User: The target is a YlxR family protein from Armatimonadota: MTNKGTGNGEAGTGEESPPFVPRSSPPIPPRPAKRTPIRTCVACRTPGGKRGLIRVVRLPDATGVVLDPTGKRSGRGAYVCATVECVNNARKRKAFERSLKVAVTDDVFFALQNAVAEKAENEKGATTMS

The starting antibody Fv, numbered sequentially along each chain, is: VH: QVQLQESGPGLVKPSQTLSLTCSFSGFSLDDRHIAVGWIRQPSGKGLEWLAHIRRKDKKEYNPSLKSRLTISKDTSKNQVSLKITSVTAADTAVYFCARFFHRIGVAESWGQGTLVTVSS VL: DIQMTQSTSSLSASVGDRVTITCRASQSVSYAVNWYQQKPGKAVKLLIYWASNLLSGVPSRFSGSGSGTDYTLTISSLQQEDFATYFCQQGRSLPFTFGQGTKLEIK

Expert: All structures and binding effects discussed here are computed predictions, not measurements.

User: The first step changes heavy isoleucine 104 to aspartate in CDR-H3. The isoleucine rests against target Phe110 and Gln113 and makes a backbone hydrogen bond to Asn114. How should the variant rank against the start?

Expert: Below it in predicted binding, so the start remains the incumbent, the best design so far. The aspartate cannot be placed reliably, leaving its contacts unknown. A charged group is plausibly a poor replacement for hydrocarbon beside an aromatic ring.

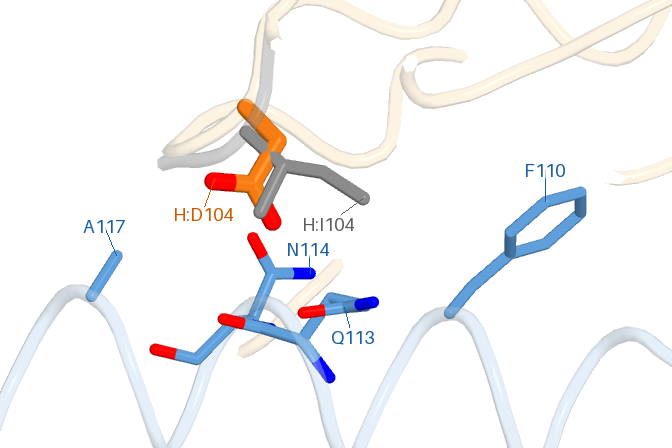
Heavy isoleucine 104 (gray) to aspartate (orange), with target Phe110, Gln113, Asn114 and Ala117 in blue. Each close-up shows one of several predicted models, with close polar atoms joined by dashes; a bond that most other predictions lack is treated as absent in the text.

User: Heavy Val106 in CDR-H3 only grazes target Phe110. Does changing valine 106 to leucine outperform the incumbent?

Expert: Yes, it is predicted to bind better and becomes the incumbent. Leucine settles against target Phe110, while light Leu46 loses its contact with that ring. The extra carbon probably supplies the reach that valine lacks.

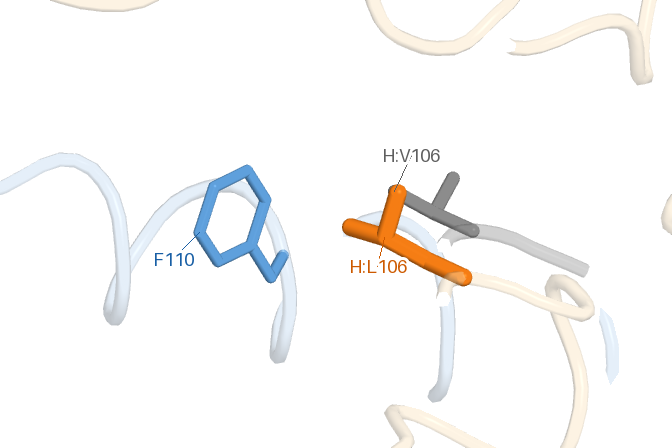
Heavy valine 106 to leucine, with target Phe110.

User: Light Tyr31 in CDR-L1 has no consistent contact with the target. What's the verdict on tyrosine 31 to asparagine?

Expert: Very favourable: predicted binding improves greatly, and the substitution is carried forward. Asparagine makes no consistent contact either. Elsewhere, target Asp107 loses both a salt bridge with heavy Arg99 and a close approach by the like-charged heavy Glu108. These contacts don't readily explain so large a gain.

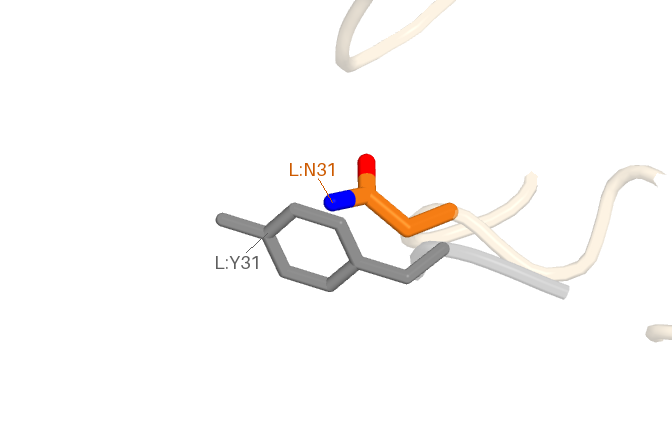
Light tyrosine 31 to asparagine, with no target residue near enough to draw.

User: Heavy His33 in CDR-H1 lies against target Ala111, Asn114 and Ala115, hydrogen bonding to Asn114. Is binding worse after changing histidine 33 to phenylalanine?

Expert: Yes, it is predicted to be worse, so histidine stays. Phenylalanine touches the same target residues and adds Leu67, but its ring has no nitrogen to make the hydrogen bond. Extra nonpolar contact apparently cannot repay that loss.

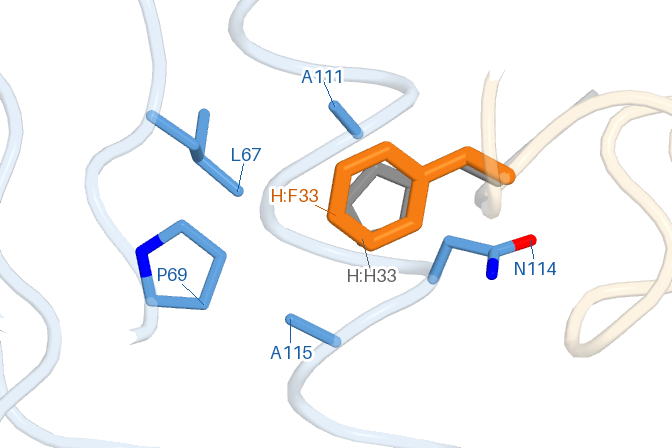
Heavy histidine 33 to phenylalanine, with target Leu67, Pro69, Ala111, Asn114 and Ala115.

User: Light Tyr49, a framework residue, leans on target Arg91 and Phe110 and hydrogen bonds to Arg91. Tyrosine 49 to phenylalanine: keep or toss?

Expert: Either, as modelled binding is about the same, and the incumbent stands. The ring retains its packing without the hydrogen bond. Light Asn53 also loses its bond to target Asn88, while heavy Arg99 pairs with target Asp107 and light Trp50 reaches target Gln113. The hydroxyl seems dispensable, perhaps because these shifts offset one another.

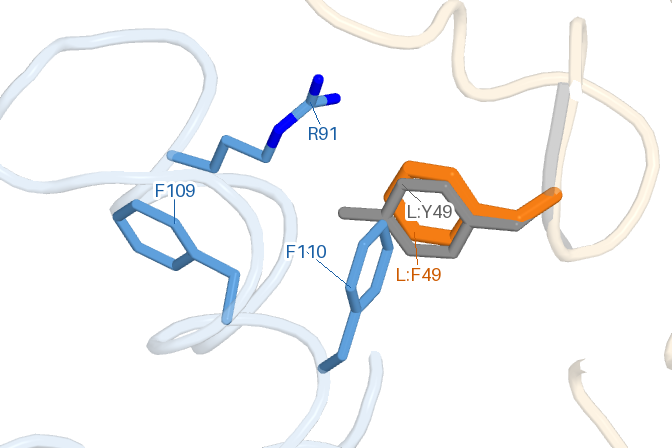
Light tyrosine 49 to phenylalanine, with target Arg91, Phe109 and Phe110.

User: Heavy Arg103 in CDR-H3 touches target Asn114 and Glu118, with a backbone hydrogen bond to Asn114. True or false: arginine 103 to methionine strengthens binding.

Expert: False; computed binding is essentially unchanged, and arginine stays. Methionine preserves those contacts and also lies along target Ala117 and Glu121. Heavy Ile104 loses its backbone bond to target Asn114, and target Asp107 regains both the attraction of heavy Arg99 and the repulsion of heavy Glu108. A long side chain appears to serve here without a charge.

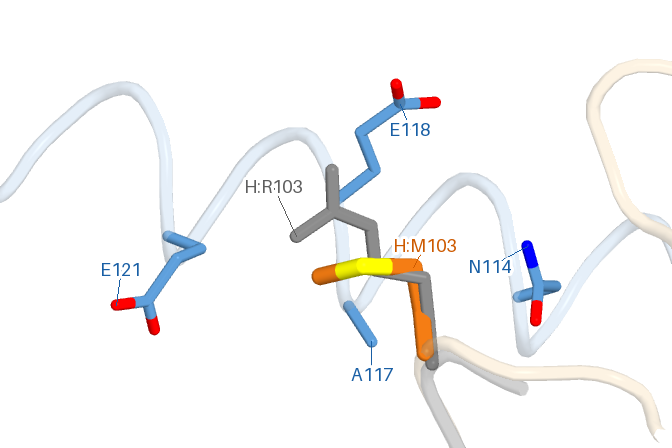
Heavy arginine 103 to methionine, with target Asn114, Ala117, Glu118 and Glu121.

User: In the incumbent, heavy Ile104 touches target Gln113 and makes its backbone bond to Asn114. Where should isoleucine 104 to leucine rank?

Expert: Far below the incumbent in predicted binding, so it is dropped. Leucine contacts target Phe110, Gln113 and Asn114, but both it and heavy His102 lose their backbone bonds to Asn114. Heavy Phe101 also leaves target Ala111. Isoleucine branches nearer the backbone than leucine does, which may help hold the loop in shape.

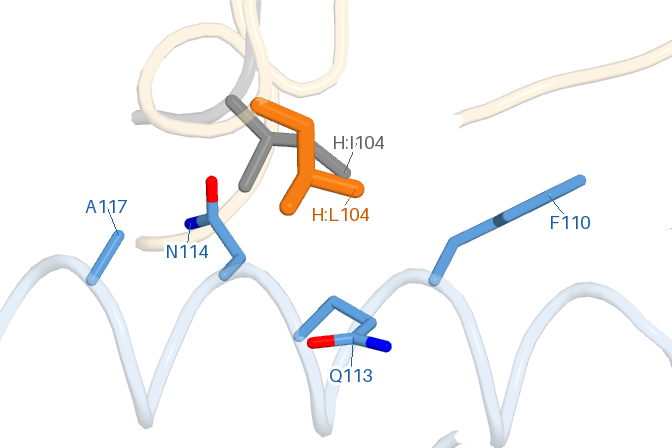
Heavy isoleucine 104 to leucine, with target Phe110, Gln113, Asn114 and Ala117.

User: Heavy His33 still hydrogen bonds to target Asn114 and covers Ala111, Asn114 and Ala115. Does histidine 33 to valine outperform the incumbent?

Expert: No, it is predicted to underperform badly and is set aside. Valine touches target Ala111 and Asn114 but loses Ala115 and the hydrogen bond. Heavy Ile104 gains contact with target Phe110 while losing its backbone bond to Asn114. Valine probably lacks both the reach and the polarity this site favours.

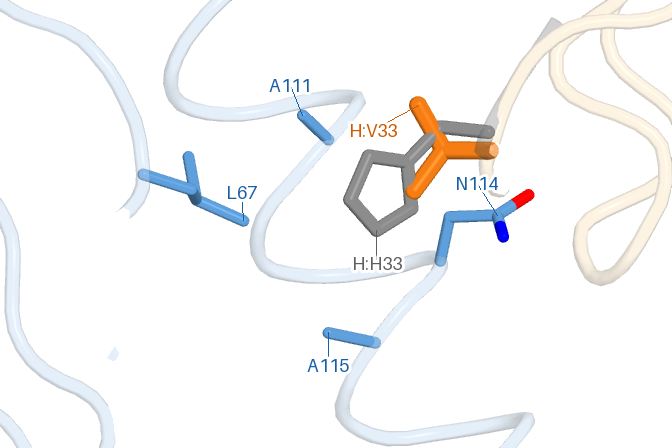
Heavy histidine 33 to valine, with target Leu67, Ala111, Asn114 and Ala115.

User: Heavy Phe101 in CDR-H3 sits against target Asp107, Phe110 and Ala111. What's the verdict on phenylalanine 101 to glycine?

Expert: Unfavourable, with far weaker predicted binding, so phenylalanine stays. Glycine merely brushes target Asn114, which loses its hydrogen bonds with heavy His33 and His102. Contacts gained by heavy Arg99, heavy Ile104 and light Leu46 do not compensate. Removing the ring likely leaves a gap and loosens the loop.

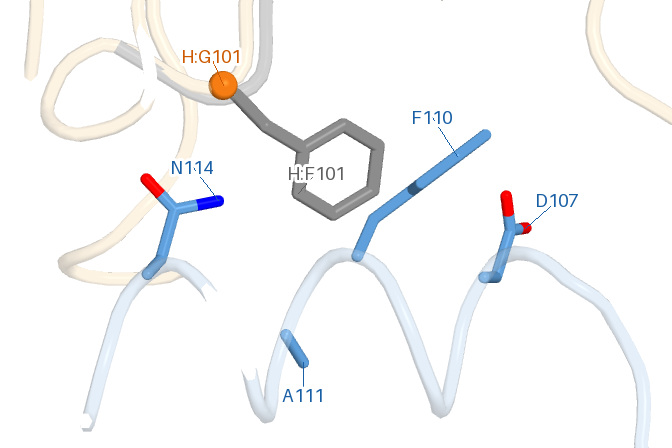
Heavy phenylalanine 101 to glycine, with target Asp107, Phe110, Ala111 and Asn114.

User: Light Asn53 in CDR-L2 hydrogen bonds to target Asn88. Is the antibody a worse binder after changing asparagine 53 to tyrosine?

Expert: No, it is expected to bind about the same, and the incumbent holds. Tyrosine only skims target Asn88 and Arg91. Light Tyr49 stops packing against that arginine, while heavy Arg99 gains its salt bridge to target Asp107. The asparagine's hydrogen bond appears not to be essential.

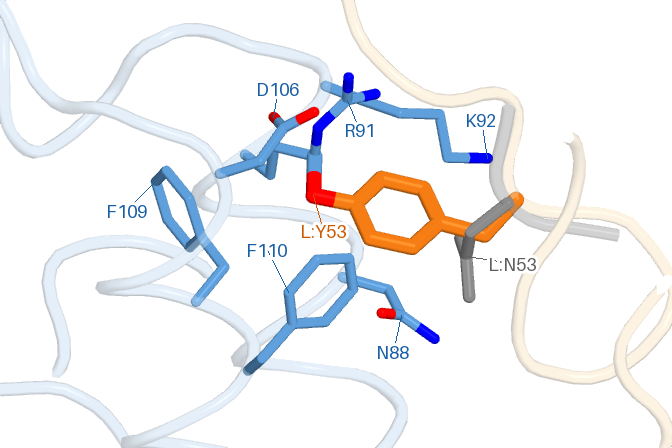
Light asparagine 53 to tyrosine, with target Asn88, Arg91, Lys92, Asp106, Phe109 and Phe110.

User: Heavy Arg32 in CDR-H1 forms a salt bridge with target Glu118. Arginine 32 to glutamine: keep or toss?

Expert: Either. Predicted binding hardly moves, and arginine remains. Glutamine gives up the salt bridge and makes only glancing contact with target Pro69. Charge pairs often contribute little when water competes for both partners, which may apply here.

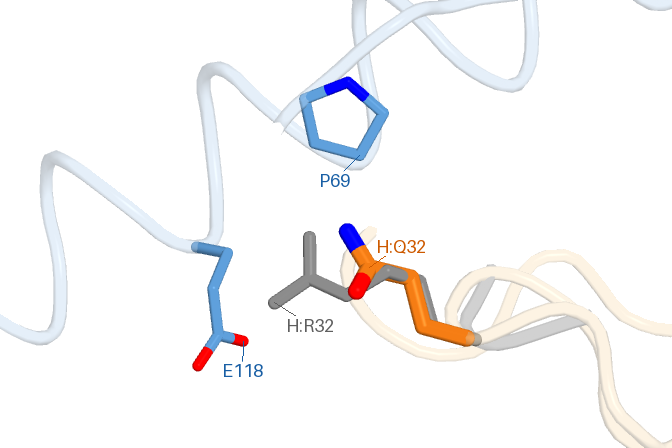
Heavy arginine 32 to glutamine, with target Pro69 and Glu118.

User: Heavy Phe100 in CDR-H3 makes no lasting target contact. True or false: phenylalanine 100 to isoleucine strengthens binding.

Expert: True, predicted binding improves, and this variant becomes the incumbent. Isoleucine has no lasting contact either, so the interface offers no direct explanation. An effect on how the loop is supported is possible.

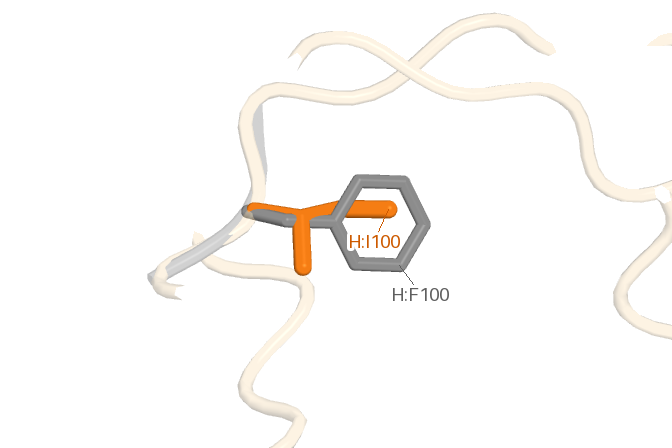
Heavy phenylalanine 100 to isoleucine, with no target residue near enough to draw.

User: In this new incumbent, heavy His33 retains its contacts with target Ala111, Asn114 and Ala115, including the hydrogen bond. How does histidine 33 to valine rank now?

Expert: Far below the incumbent again in modelled binding, so histidine stays. Valine reaches only target Ala111 and Asn114, and the latter loses its hydrogen bonds to this position and to heavy Ile104. Since phenylalanine also falls short, though by less, both ring size and hydrogen bonding probably matter.

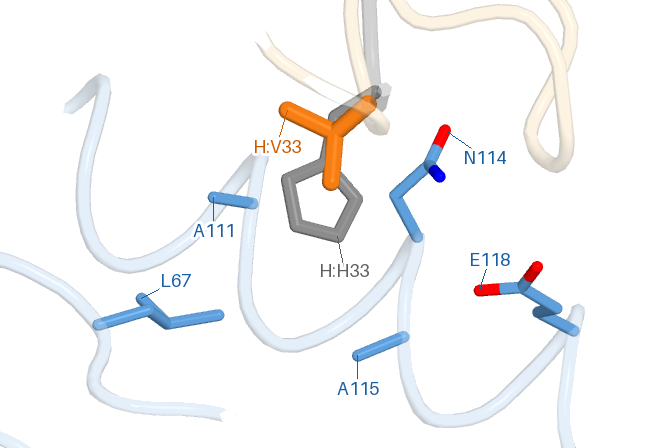
Heavy histidine 33 to valine, with target Leu67, Ala111, Asn114, Ala115 and Glu118.

User: Heavy Glu108 in CDR-H3 touches target Phe110 and, in this incumbent, lies close to target Asp107. Does glutamate 108 to serine outperform it?

Expert: Yes, it is predicted to bind better and is carried forward. Serine still touches target Phe110 but places no negative charge beside Asp107. Relief of that repulsion is the likely benefit.

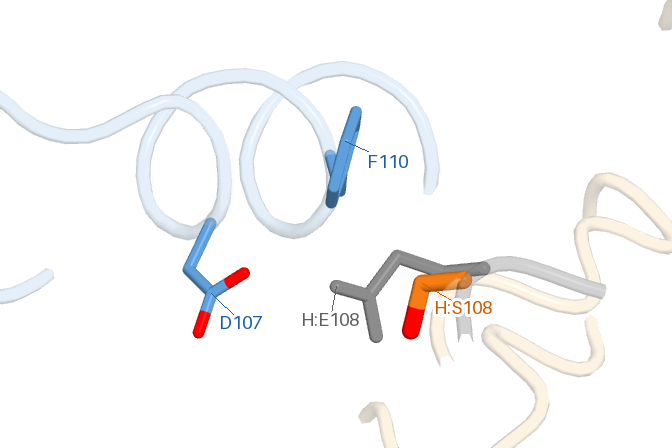
Heavy glutamate 108 to serine, with target Asp107 and Phe110.

User: Light Ser56 in CDR-L2 makes backbone and side-chain hydrogen bonds to target Asp106. What's the verdict on serine 56 to asparagine?

Expert: Neutral. Computed binding is about the same, so serine stays. Asparagine preserves the bonds and adds some packing against target Asp106. Either small polar side chain seems able to satisfy that carboxylate.

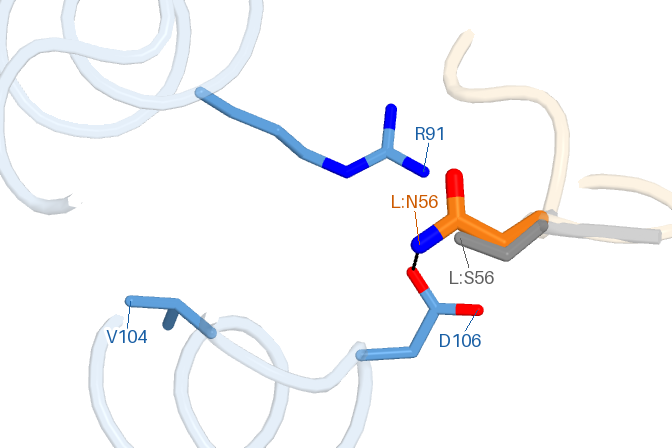
Light serine 56 to asparagine, with target Arg91, Val104 and Asp106.

User: Heavy Ile104 still meets target Gln113 and has its backbone bond to Asn114. Is binding worse after changing isoleucine 104 to glutamine?

Expert: Yes, it is predicted to be worse, and isoleucine remains. Glutamine lies against target Gln113 and Ala117 without the backbone bond. That bond also disappears with methionine at heavy 103, at no apparent cost, so it is unlikely to be the whole story. Aspartate, leucine and glutamine all lack isoleucine's branch next to the backbone, suggesting that shape matters.

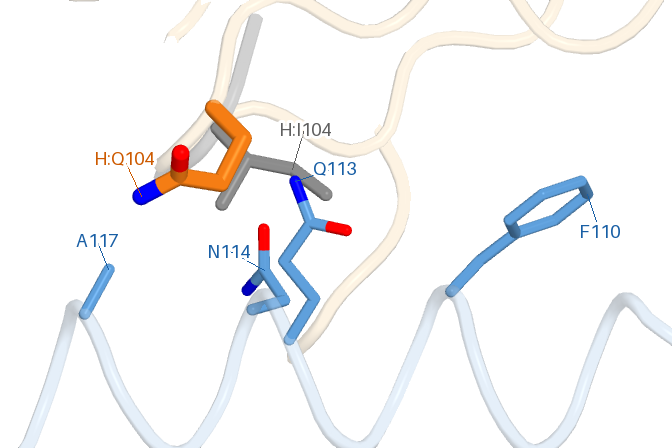
Heavy isoleucine 104 to glutamine, with target Phe110, Gln113, Asn114 and Ala117.

User: Heavy Ser108 rests against target Phe110. Serine 108 to methionine: keep or toss?

Expert: Toss; predicted binding worsens sharply. Methionine still touches target Phe110, while heavy Phe101 trades contact with target Asn114 for Asp107. As methionine is uncharged, removing glutamate's charge is evidently not enough. A long side chain here may crowd its neighbours.

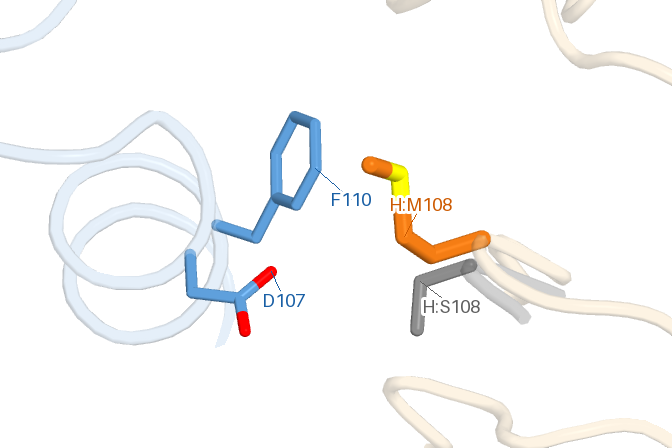
Heavy serine 108 to methionine, with target Asp107 and Phe110.

User: Which design is best overall?

Expert: The one combining heavy valine 106 to leucine, light tyrosine 31 to asparagine, heavy phenylalanine 100 to isoleucine and heavy glutamate 108 to serine. It is predicted to bind far better than the start, with a confidently modelled interface.

Its sequence is: VH: QVQLQESGPGLVKPSQTLSLTCSFSGFSLDDRHIAVGWIRQPSGKGLEWLAHIRRKDKKEYNPSLKSRLTISKDTSKNQVSLKITSVTAADTAVYFCARIFHRIGLASSWGQGTLVTVSS VL: DIQMTQSTSSLSASVGDRVTITCRASQSVSNAVNWYQQKPGKAVKLLIYWASNLLSGVPSRFSGSGSGTDYTLTISSLQQEDFATYFCQQGRSLPFTFGQGTKLEIK

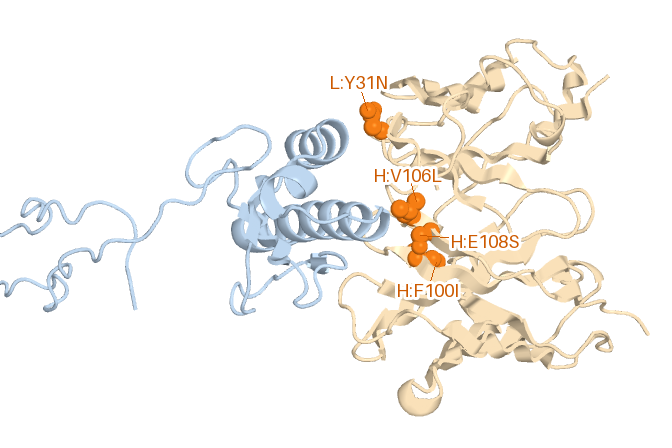
The whole final complex, with the target pale blue, the binder pale orange and side chains that differ from the start as orange spheres.

User: What does this target want from a binder?

Expert: The predictions favour nonpolar packing around target Phe110 and hydrogen bonds to target Asn114. On the heavy chain, that means a polar histidine ring at 33, phenylalanine at 101, isoleucine at 104, leucine over valine at 106 and a small, uncharged serine at 108. Light Asn31 and heavy Ile100 are also favoured, presumably through indirect effects.

The light chain adds an aromatic ring at 49 against target Arg91 and Phe110, and a small hydrogen-bonding residue at 56 for target Asp106. Heavy 32, heavy 103 and light 53 each tolerate the one alternative tried.

The predictions argue against nonpolar replacements at heavy 33, stripping the ring from heavy 101, and long or acidic side chains at heavy 108. They also disfavour every replacement tried for heavy Ile104, even one as similar as leucine.